The antibody Fv considered here covers a patch of strands, loops and a short helical turn on a peptidase S24/S26A/S26B/S26C domain-containing protein from Hyphomicrobiales.

Target sequence: MRPVYRPGDIVVVSPAASLRKGDRVIVKTREGEVLAKELVRRTTRAVELRSLNPEYEDRSLSAADVLWIARIIWASQ

Starting Fv: VH: EVQLVQSGAEVKKPGESLKISCQAFGYNITDYFTEWIRQMPGQGLEWIGLILLHLGIINYNENFKGQATLSADKSSSTAYLQWSSLKASDTAMYFCAREGNHKVISNYFAYWGQGTMVTVSS VL: DVVMTQTPLSLPVTPGEPASISCTSGQSLQESDGFNSLHWYLQKPGQSPKLLIYKISNRYSGVPDRFSGSGSGTDFTLKISRVEAEDVGVYFCSQGDGDSSTFGQGTKLEIK

Modelled complex:
């Protein structure tokens, strides 16, 4: 069962770590939205994200709307 | 007002290199893909590649890998196309273009530079 | 690689007549993918290409309503309901695939 991240949870991310399909990631959008999702697919133009809670919507984002993306390497649960 | 302004026409000899500039006005060049397209005289359009500076994304048409190099400079809001070891068959109009909308997946070119004519002859 | 095929390559038209340009993709396009779609550009003589239609049927800002796009799967059409002298130029379709872009060969529309 995949972990669900809540407001107030603490995560550690690695900006230097390479991203691969299936990694858990934090994505910040240009409008300031912060997403904790699973990386499904990355093309040059887009990032496809799966919700860590299957009851929530998956997301497809333009790469240009991504302010930064980093792999989660630790979380306080 | 969004505008892309390219450097002027160039006449080159075979074996020389090329560096074309594309200066962005009305927006921050790091926020959007900048894409490059060329058009040989009397012919159609060829996609060369793209760059998105803030994520360090660069991708090339396979046919031009090893010849084309894309870069950008945030402080001058300028993208660059470099072309190594020019051949006569590289004679073309070179365009920079910007995608339409960074909030949605946008694989169309809404804004175009005026073009830079490059003539490669002996 | 995806091949985009346009027909006709040359289209002489009398002003006021309709015109139709076809674009066939070697790979089926699906709107639900979000990565693949088809777009149309006009390059007037001596000018840079300009966007006319994006994502099959959406007219770009400032494009007259005599231009329309349609199609699905592999077959797409640009229509001009009444051709005007200012419509002269070369029309290109294009497709993106998430990593790259490809253009059709172009259709030269001219007044006969």
């Amino acid at each position: 069962m995949r972990p669900v991240y809540r407001p107030g949870d603490i995560v550690v991310v690695s900006p230097a770590a390479s991203l691969r399909k299936g990694d858990r990631v934090i994505v910040k959008t240009r409008e300031g939205e912060v997403l904790a999702k699973e990386l499904v697919r990355r093309t040059t133009r887009a990032v496809e994200l799966r919700s860590l809670n299957p009851e929530y919507e998956d997301r497809s984002l333009s790469a240009a709307d991504v302010l930064w993306i980093a792999r989660i390497i630790w979380a306080s649960q | 007002e969004v505008q892309l302004v390219q450097s002027g026409a160039e006449v080159k000899k075979p074996g020389e290199s090329l560096k074309i500039s594309c200066q962005a006005f009305g927006y921050n060049i790091t926020d959007y893909f900048t894409e490059w397209i060329r058009q040989m005289p009397g012919q159609g359009l060829e996609w060369i590649g793209l760059i998105l500076l803030h994520l360090g994304i660069i991708n090339y048409n396979e046919n031009f890998k090893g010849q084309a190099t894309l870069s950008a400079d945030k402080s001058s809001s300028t993208a660059y196309l470099q072309w190594s070891s020019l051949k006569a068959s590289d004679t073309a109009m070179y365009f920079c273009a910007r995608e339409g909308n960074h909030k949605v997946i946008s694989n169309y070119f809404a804004y175009w530079g005026q073009g830079t004519m490059v003539t490669v002859s002996s | 690689d995806v091949v985009m095929t346009q027909t006709p390559l040359s289209l002489p038209v009398t002003p006021g007549e309709p015109a139709s340009i076809s674009c066939t993709s070697g790979q089926s396009l699906q709107e639900s993918d979000g990565f693949n779609s088809l777009h149309w550009y006009l390059q007037k003589p001596g000018q840079s290409p300009k966007l006319l239609i994006y994502k099959i049927s959406n007219r770009y800002s400032g494009v007259p309503d005599r231009f329309s796009g349609s199609g699905s799967g592999t077959d797409f059409t640009l229509k001009i309901s009444r051709v005007e002298a200012e419509d002269v130029g070369v029309y290109f379709c294009s497709q993106g695939d998430g990593d790259s872009s490809t253009f059709g060969q172009g259709t030269k529309l001219e007044i006969k």

All structures and binding effects are computed rather than measured. Numbering runs sequentially along each chain. Antibody residues are labelled heavy or light, and unlabelled residues belong to the target. Each variant is built on and compared with the reference, the best design so far.

The first variant is heavy His102→Phe + heavy Lys103→His, in CDR-H3. The histidine rests against Ala64 and hydrogen-bonds through its backbone to Ser62 and Asp65, while the lysine forms a salt bridge with Glu31. The predicted effect on binding is strongly unfavorable. No reliable pose emerges, so losing the charge pair is only a possible cause.

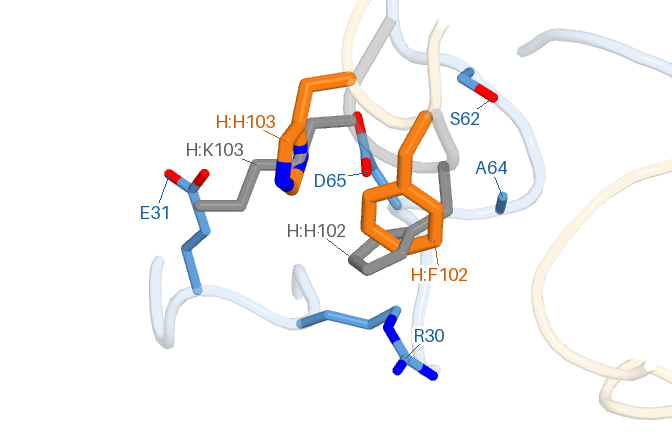
Heavy His102→Phe + heavy Lys103→His near Arg30, Glu31 and Asp65, with old side chains gray, new ones orange and target residues blue. Only one of the repeated predictions is pictured each time, with dashes for its possible hydrogen bonds; the text goes by what most predictions agree on, which may be fewer bonds.

In heavy Asp31→Leu + light Asp99→Asn, the first aspartate pairs with Arg30 and the second hydrogen-bonds to Thr44. I'd call this neutral for predicted binding, and the reference stays. Leucine lies against Arg30 and adds a backbone hydrogen bond, while asparagine preserves the Thr44 bonds. Neither negative charge appears essential.

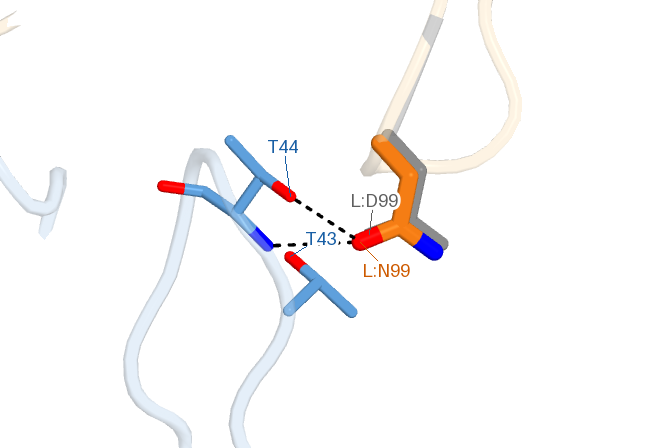
Light Asp99→Asn beside Thr43 and Thr44.

Heavy Ile105→Thr + light Phe35→Val shrinks two hydrophobic residues. The isoleucine covers Ala46, Leu61 and Ser62, and the phenylalanine meets Arg41, Thr43 and Ala46. The prediction against this target: unfavorable. Threonine keeps the same neighbors, but valine hardly reaches the surface, suggesting that it is too short. Threonine's polarity may also cost something.

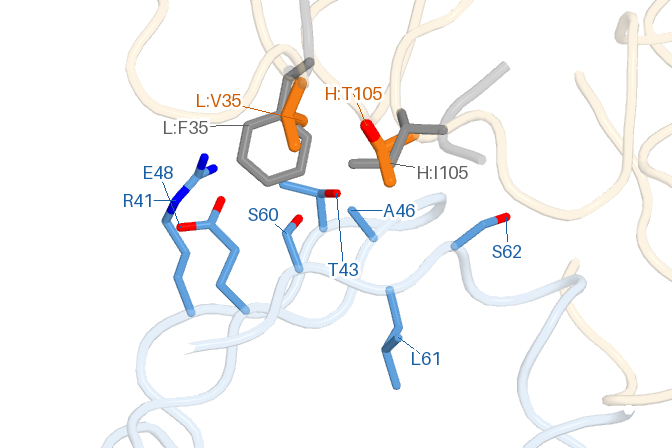
Heavy Ile105→Thr + light Phe35→Val around Arg41, Thr43, Ala46 and Leu61.

Heavy Asp31→Pro + heavy Phe33→Tyr alters CDR-H1, where the aspartate pairs with Arg30 and the ring sits among Thr44, Arg45, Ala63 and Ala64. The computed effect on binding is unfavorable. The pose is too uncertain to explain why, though proline could strain the loop or the added hydroxyl could crowd the site.

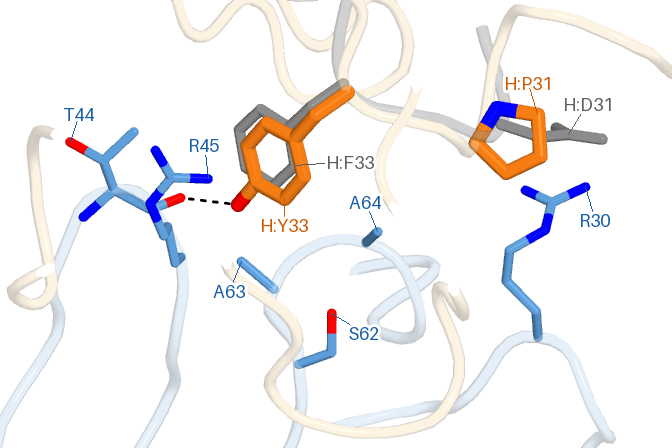
Heavy Asp31→Pro + heavy Phe33→Tyr near Arg30, Thr44, Arg45 and Ala64.

Heavy Phe33→His + light Phe35→Leu replaces the ring among Thr44, Arg45, Ala63 and Ala64 and the ring over Arg41, Thr43 and Ala46. I'd call this pair a predicted winner, and it becomes the reference. Histidine retains most of the packing and hydrogen-bonds to the Thr44 backbone, while leucine holds on to Ala46. A compact polar ring plausibly suits this exposed backbone, although either mutation could supply the gain.

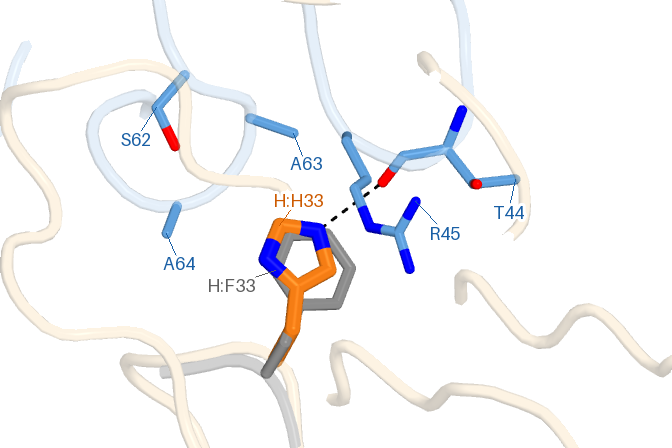
Heavy Phe33→His among Thr44, Arg45, Ala63 and Ala64.

Next comes heavy Leu55→Ile + light Gly98→Lys. The CDR-H2 leucine touches Ala63 and Val66, and the CDR-L3 glycine's backbone bonds to Thr43, Thr44 and Arg45. The modelled result: unfavorable. Isoleucine loses Ala63, and lysine leans on Thr43 but keeps a backbone bond only to Thr44. Glycine may allow a close approach that a side chain disturbs.

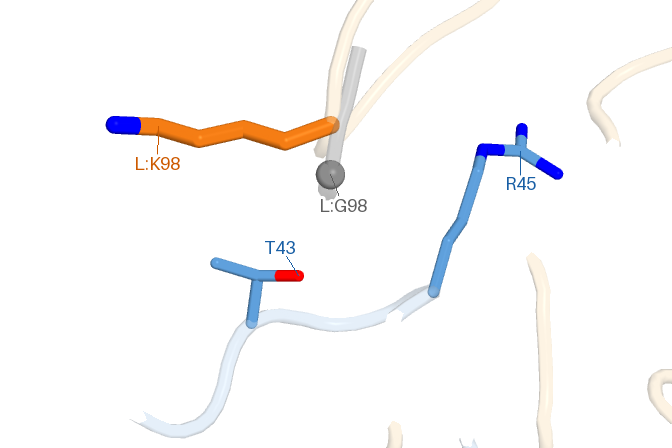
Light Gly98→Lys beside Thr43 and Arg45.

In heavy Ile105→Lys + light Ser100→Leu, the isoleucine spans Ala46, Ser60, Leu61 and Ser62, and the serine's backbone bonds to Arg45. The expected effect on binding is unfavorable. Leucine preserves that bond, but lysine contacts only Ser60. Its new hydrogen bond there probably fails to repay the lost nonpolar packing.

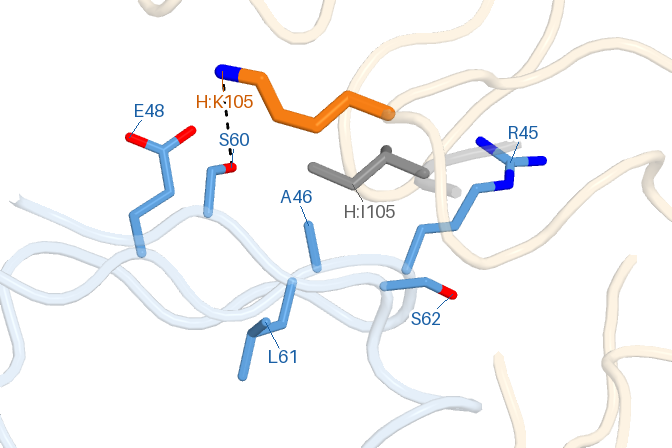
Heavy Ile105→Lys near Ala46, Ser60, Leu61 and Ser62.

Heavy Asn107→Gln + light Asp97→Trp enlarges two neighbors of Arg45, the first resting against it and the second bonding to it through the backbone. I'd call this a loser for predicted binding. Glutamine still meets Arg45, but tryptophan finds no stable contact, and light Gly98 loses its bonds to Thr43 and Thr44. The bulky ring may displace CDR-L3.

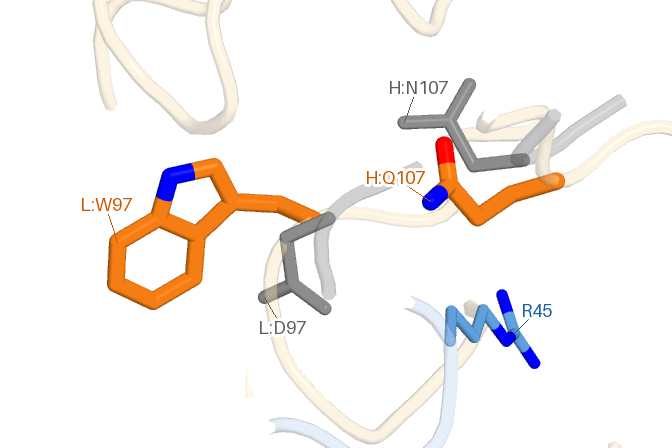
Heavy Asn107→Gln + light Asp97→Trp around Arg45.

Heavy Leu55→Val + light Gly98→Tyr returns to the leucine on Ala63 and Val66 and the glycine bonded along Thr43 to Arg45. The binding forecast: unfavorable. Tyrosine covers Arg41, Thr43 and Ala46 and hydrogen-bonds to Glu48, but some backbone bonding disappears. Valine only grazes the target, and salt bridges to Arg30 and Arg41 are lost. The new contacts seem to come at the expense of the wider fit.

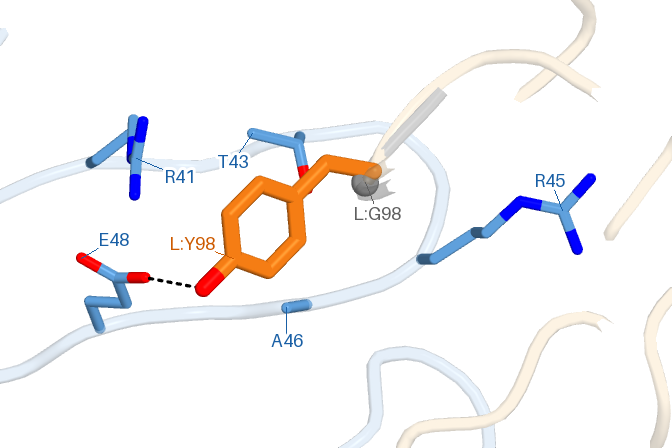
Light Gly98→Tyr near Arg41, Thr43, Ala46 and Glu48.

In heavy His102→Arg + light Asp97→Thr, the histidine touches Arg30, Ala64 and Asp65 and has a backbone bond to Ser62, while the aspartate's backbone bonds to Arg45. The predicted effect is favorable, and both mutations are carried forward. Arginine keeps the packing but loses the Ser62 bond and brings a like charge close to Arg30. Threonine keeps the Arg45 bond, and light Leu35 now reaches Arg41. These contacts do not clearly explain the gain.

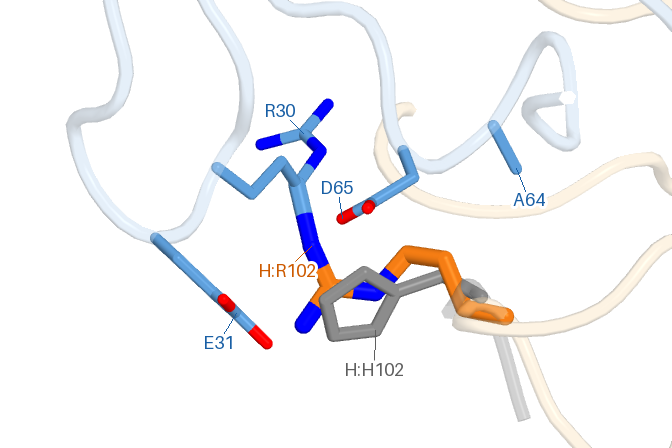
Heavy His102→Arg near Arg30, Glu31, Ala64 and Asp65.

Heavy Leu50→Lys + heavy Ile105→Ala changes a leucine lying against Thr44 and Arg45 and the isoleucine over Ala46, Ser60 and Leu61. I'd call this a predicted loser by a wide margin. The complex cannot be placed with confidence. Lysine may repel Arg45, and alanine may leave its patch poorly covered.

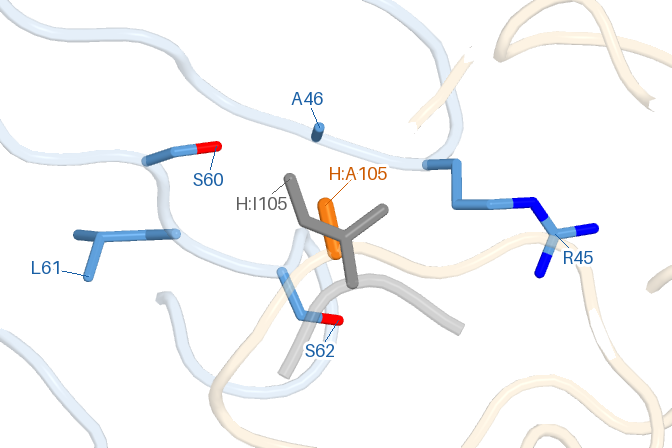
Heavy Ile105→Ala near Ala46, Ser60 and Leu61.

Heavy His33→Ser + light Asp33→Asn replaces the ring that bonds to Thr44 and touches Arg45, Ala63 and Ala64, along with an aspartate paired with Arg41 near Glu48. The computed verdict: strongly unfavorable. With no dependable pose, I can only suspect that serine leaves a gap and the lost charge pair adds to the cost.

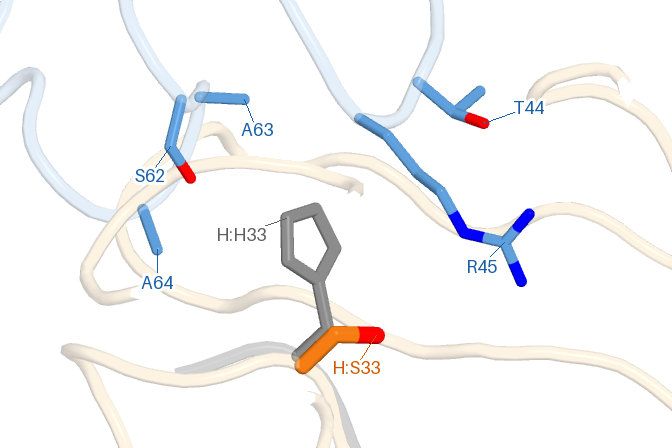
Heavy His33→Ser, laid onto the reference's pose, near Thr44, Arg45, Ala63 and Ala64.

In heavy Glu35→Tyr + light Ser100→Glu, both original residues hold Arg45, the glutamate by a salt bridge and the serine through its backbone. The modelled effect on binding is unfavorable. Tyrosine merely brushes Arg45, and the new glutamate makes no lasting target contact. This suggests that an acid needs the proper placement to engage this arginine.

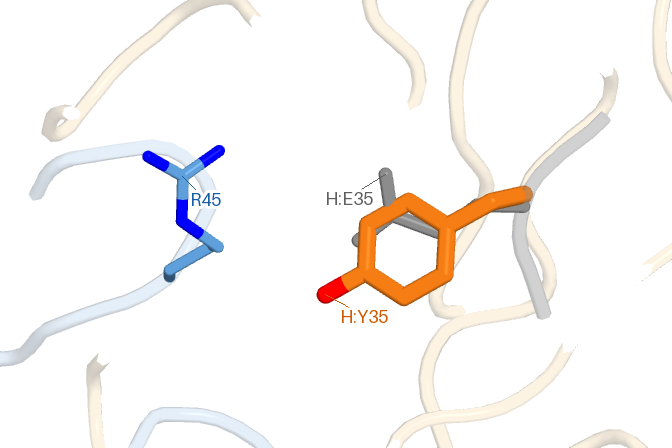
Heavy Glu35→Tyr beside Arg45.

Heavy Ile105→Pro + heavy Asn107→Thr changes the CDR-H3 isoleucine on Ala46, Ser60 and Leu61 and the asparagine against Arg45. I'd call this a winner for predicted binding, and it becomes the reference. Proline covers the same patch plus Ser62, and threonine stays against Arg45, although light chain contacts with Arg41 are lost. Proline may stiffen the loop while preserving nonpolar contact, but its contribution cannot be separated from threonine's.

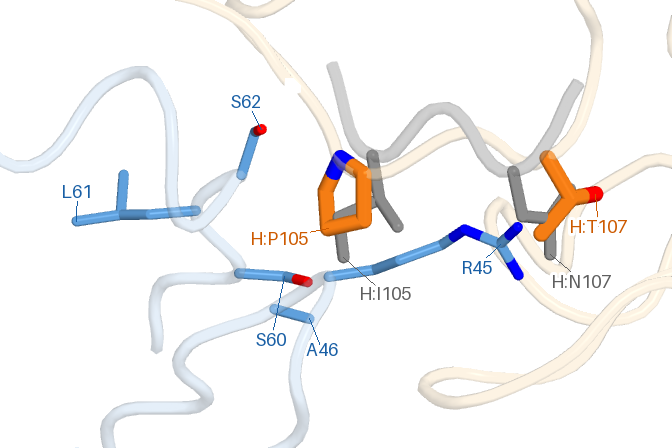
Heavy Ile105→Pro + heavy Asn107→Thr near Arg45, Ala46, Leu61 and Ser62.

Light Asp99→Gly + light Ser100→Gly removes two CDR-L3 side chains. The aspartate touches Thr43 and hydrogen-bonds to Thr44, while the serine's backbone bonds to Arg45. The prediction against the target: strongly unfavorable. Both glycines make backbone bonds to the target, but the side-chain bonds to Thr44 vanish, and light Thr97 lets go of Arg45. With light Gly98 next door, the loop may become too flexible.

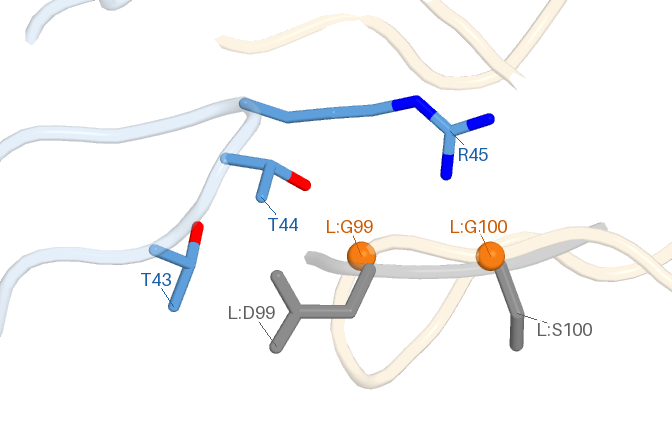
Light Asp99→Gly + light Ser100→Gly beside Thr43, Thr44 and Arg45.

The best design carries heavy Phe33→His + heavy His102→Arg + heavy Ile105→Pro + heavy Asn107→Thr + light Phe35→Leu + light Asp97→Thr. It is predicted to bind far better than the starting Fv, with moderate confidence in the modelled interface.

Final Fv: VH: EVQLVQSGAEVKKPGESLKISCQAFGYNITDYHTEWIRQMPGQGLEWIGLILLHLGIINYNENFKGQATLSADKSSSTAYLQWSSLKASDTAMYFCAREGNRKVPSTYFAYWGQGTMVTVSS VL: DVVMTQTPLSLPVTPGEPASISCTSGQSLQESDGLNSLHWYLQKPGQSPKLLIYKISNRYSGVPDRFSGSGSGTDFTLKISRVEAEDVGVYFCSQGTGDSSTFGQGTKLEIK

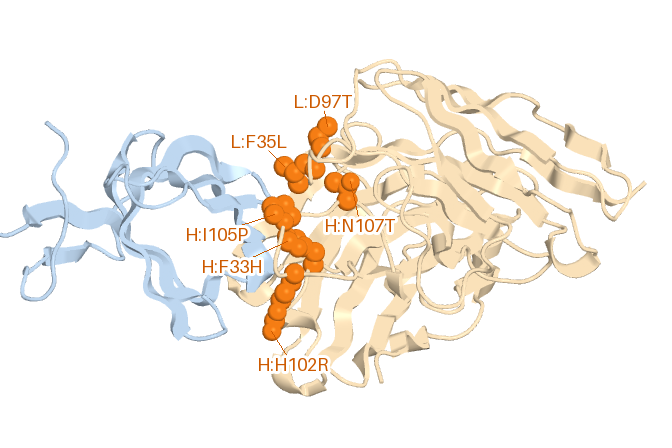
The final complex, with the target pale blue, the binder pale orange and side chains that differ from the start as orange spheres.

The predictions favor a binder that closely surrounds Thr44 and Arg45, though paired mutations make each position's preference an inference. Light 97 to 100 supply backbone hydrogen bonds, best served by glycine at light 98 and a hydrogen-bonding aspartate or asparagine at light 99. Heavy Glu35 answers the charge of Arg45, with nonpolar heavy Leu50 and the compact polar ring of heavy His33 alongside.

Around that center, the predictions favor leucine at heavy 55 for Ala63 and Val66, leucine at light 35 for Ala46, and lysine at heavy 103 for Glu31. Proline at heavy 105 does well together with threonine at heavy 107, as does arginine at heavy 102 with threonine at light 97. They disfavor bulk at light 97 or 98, further glycines at light 99 and 100, lysine at the packing positions heavy 50 and 105, and side chains too short to reach the surface.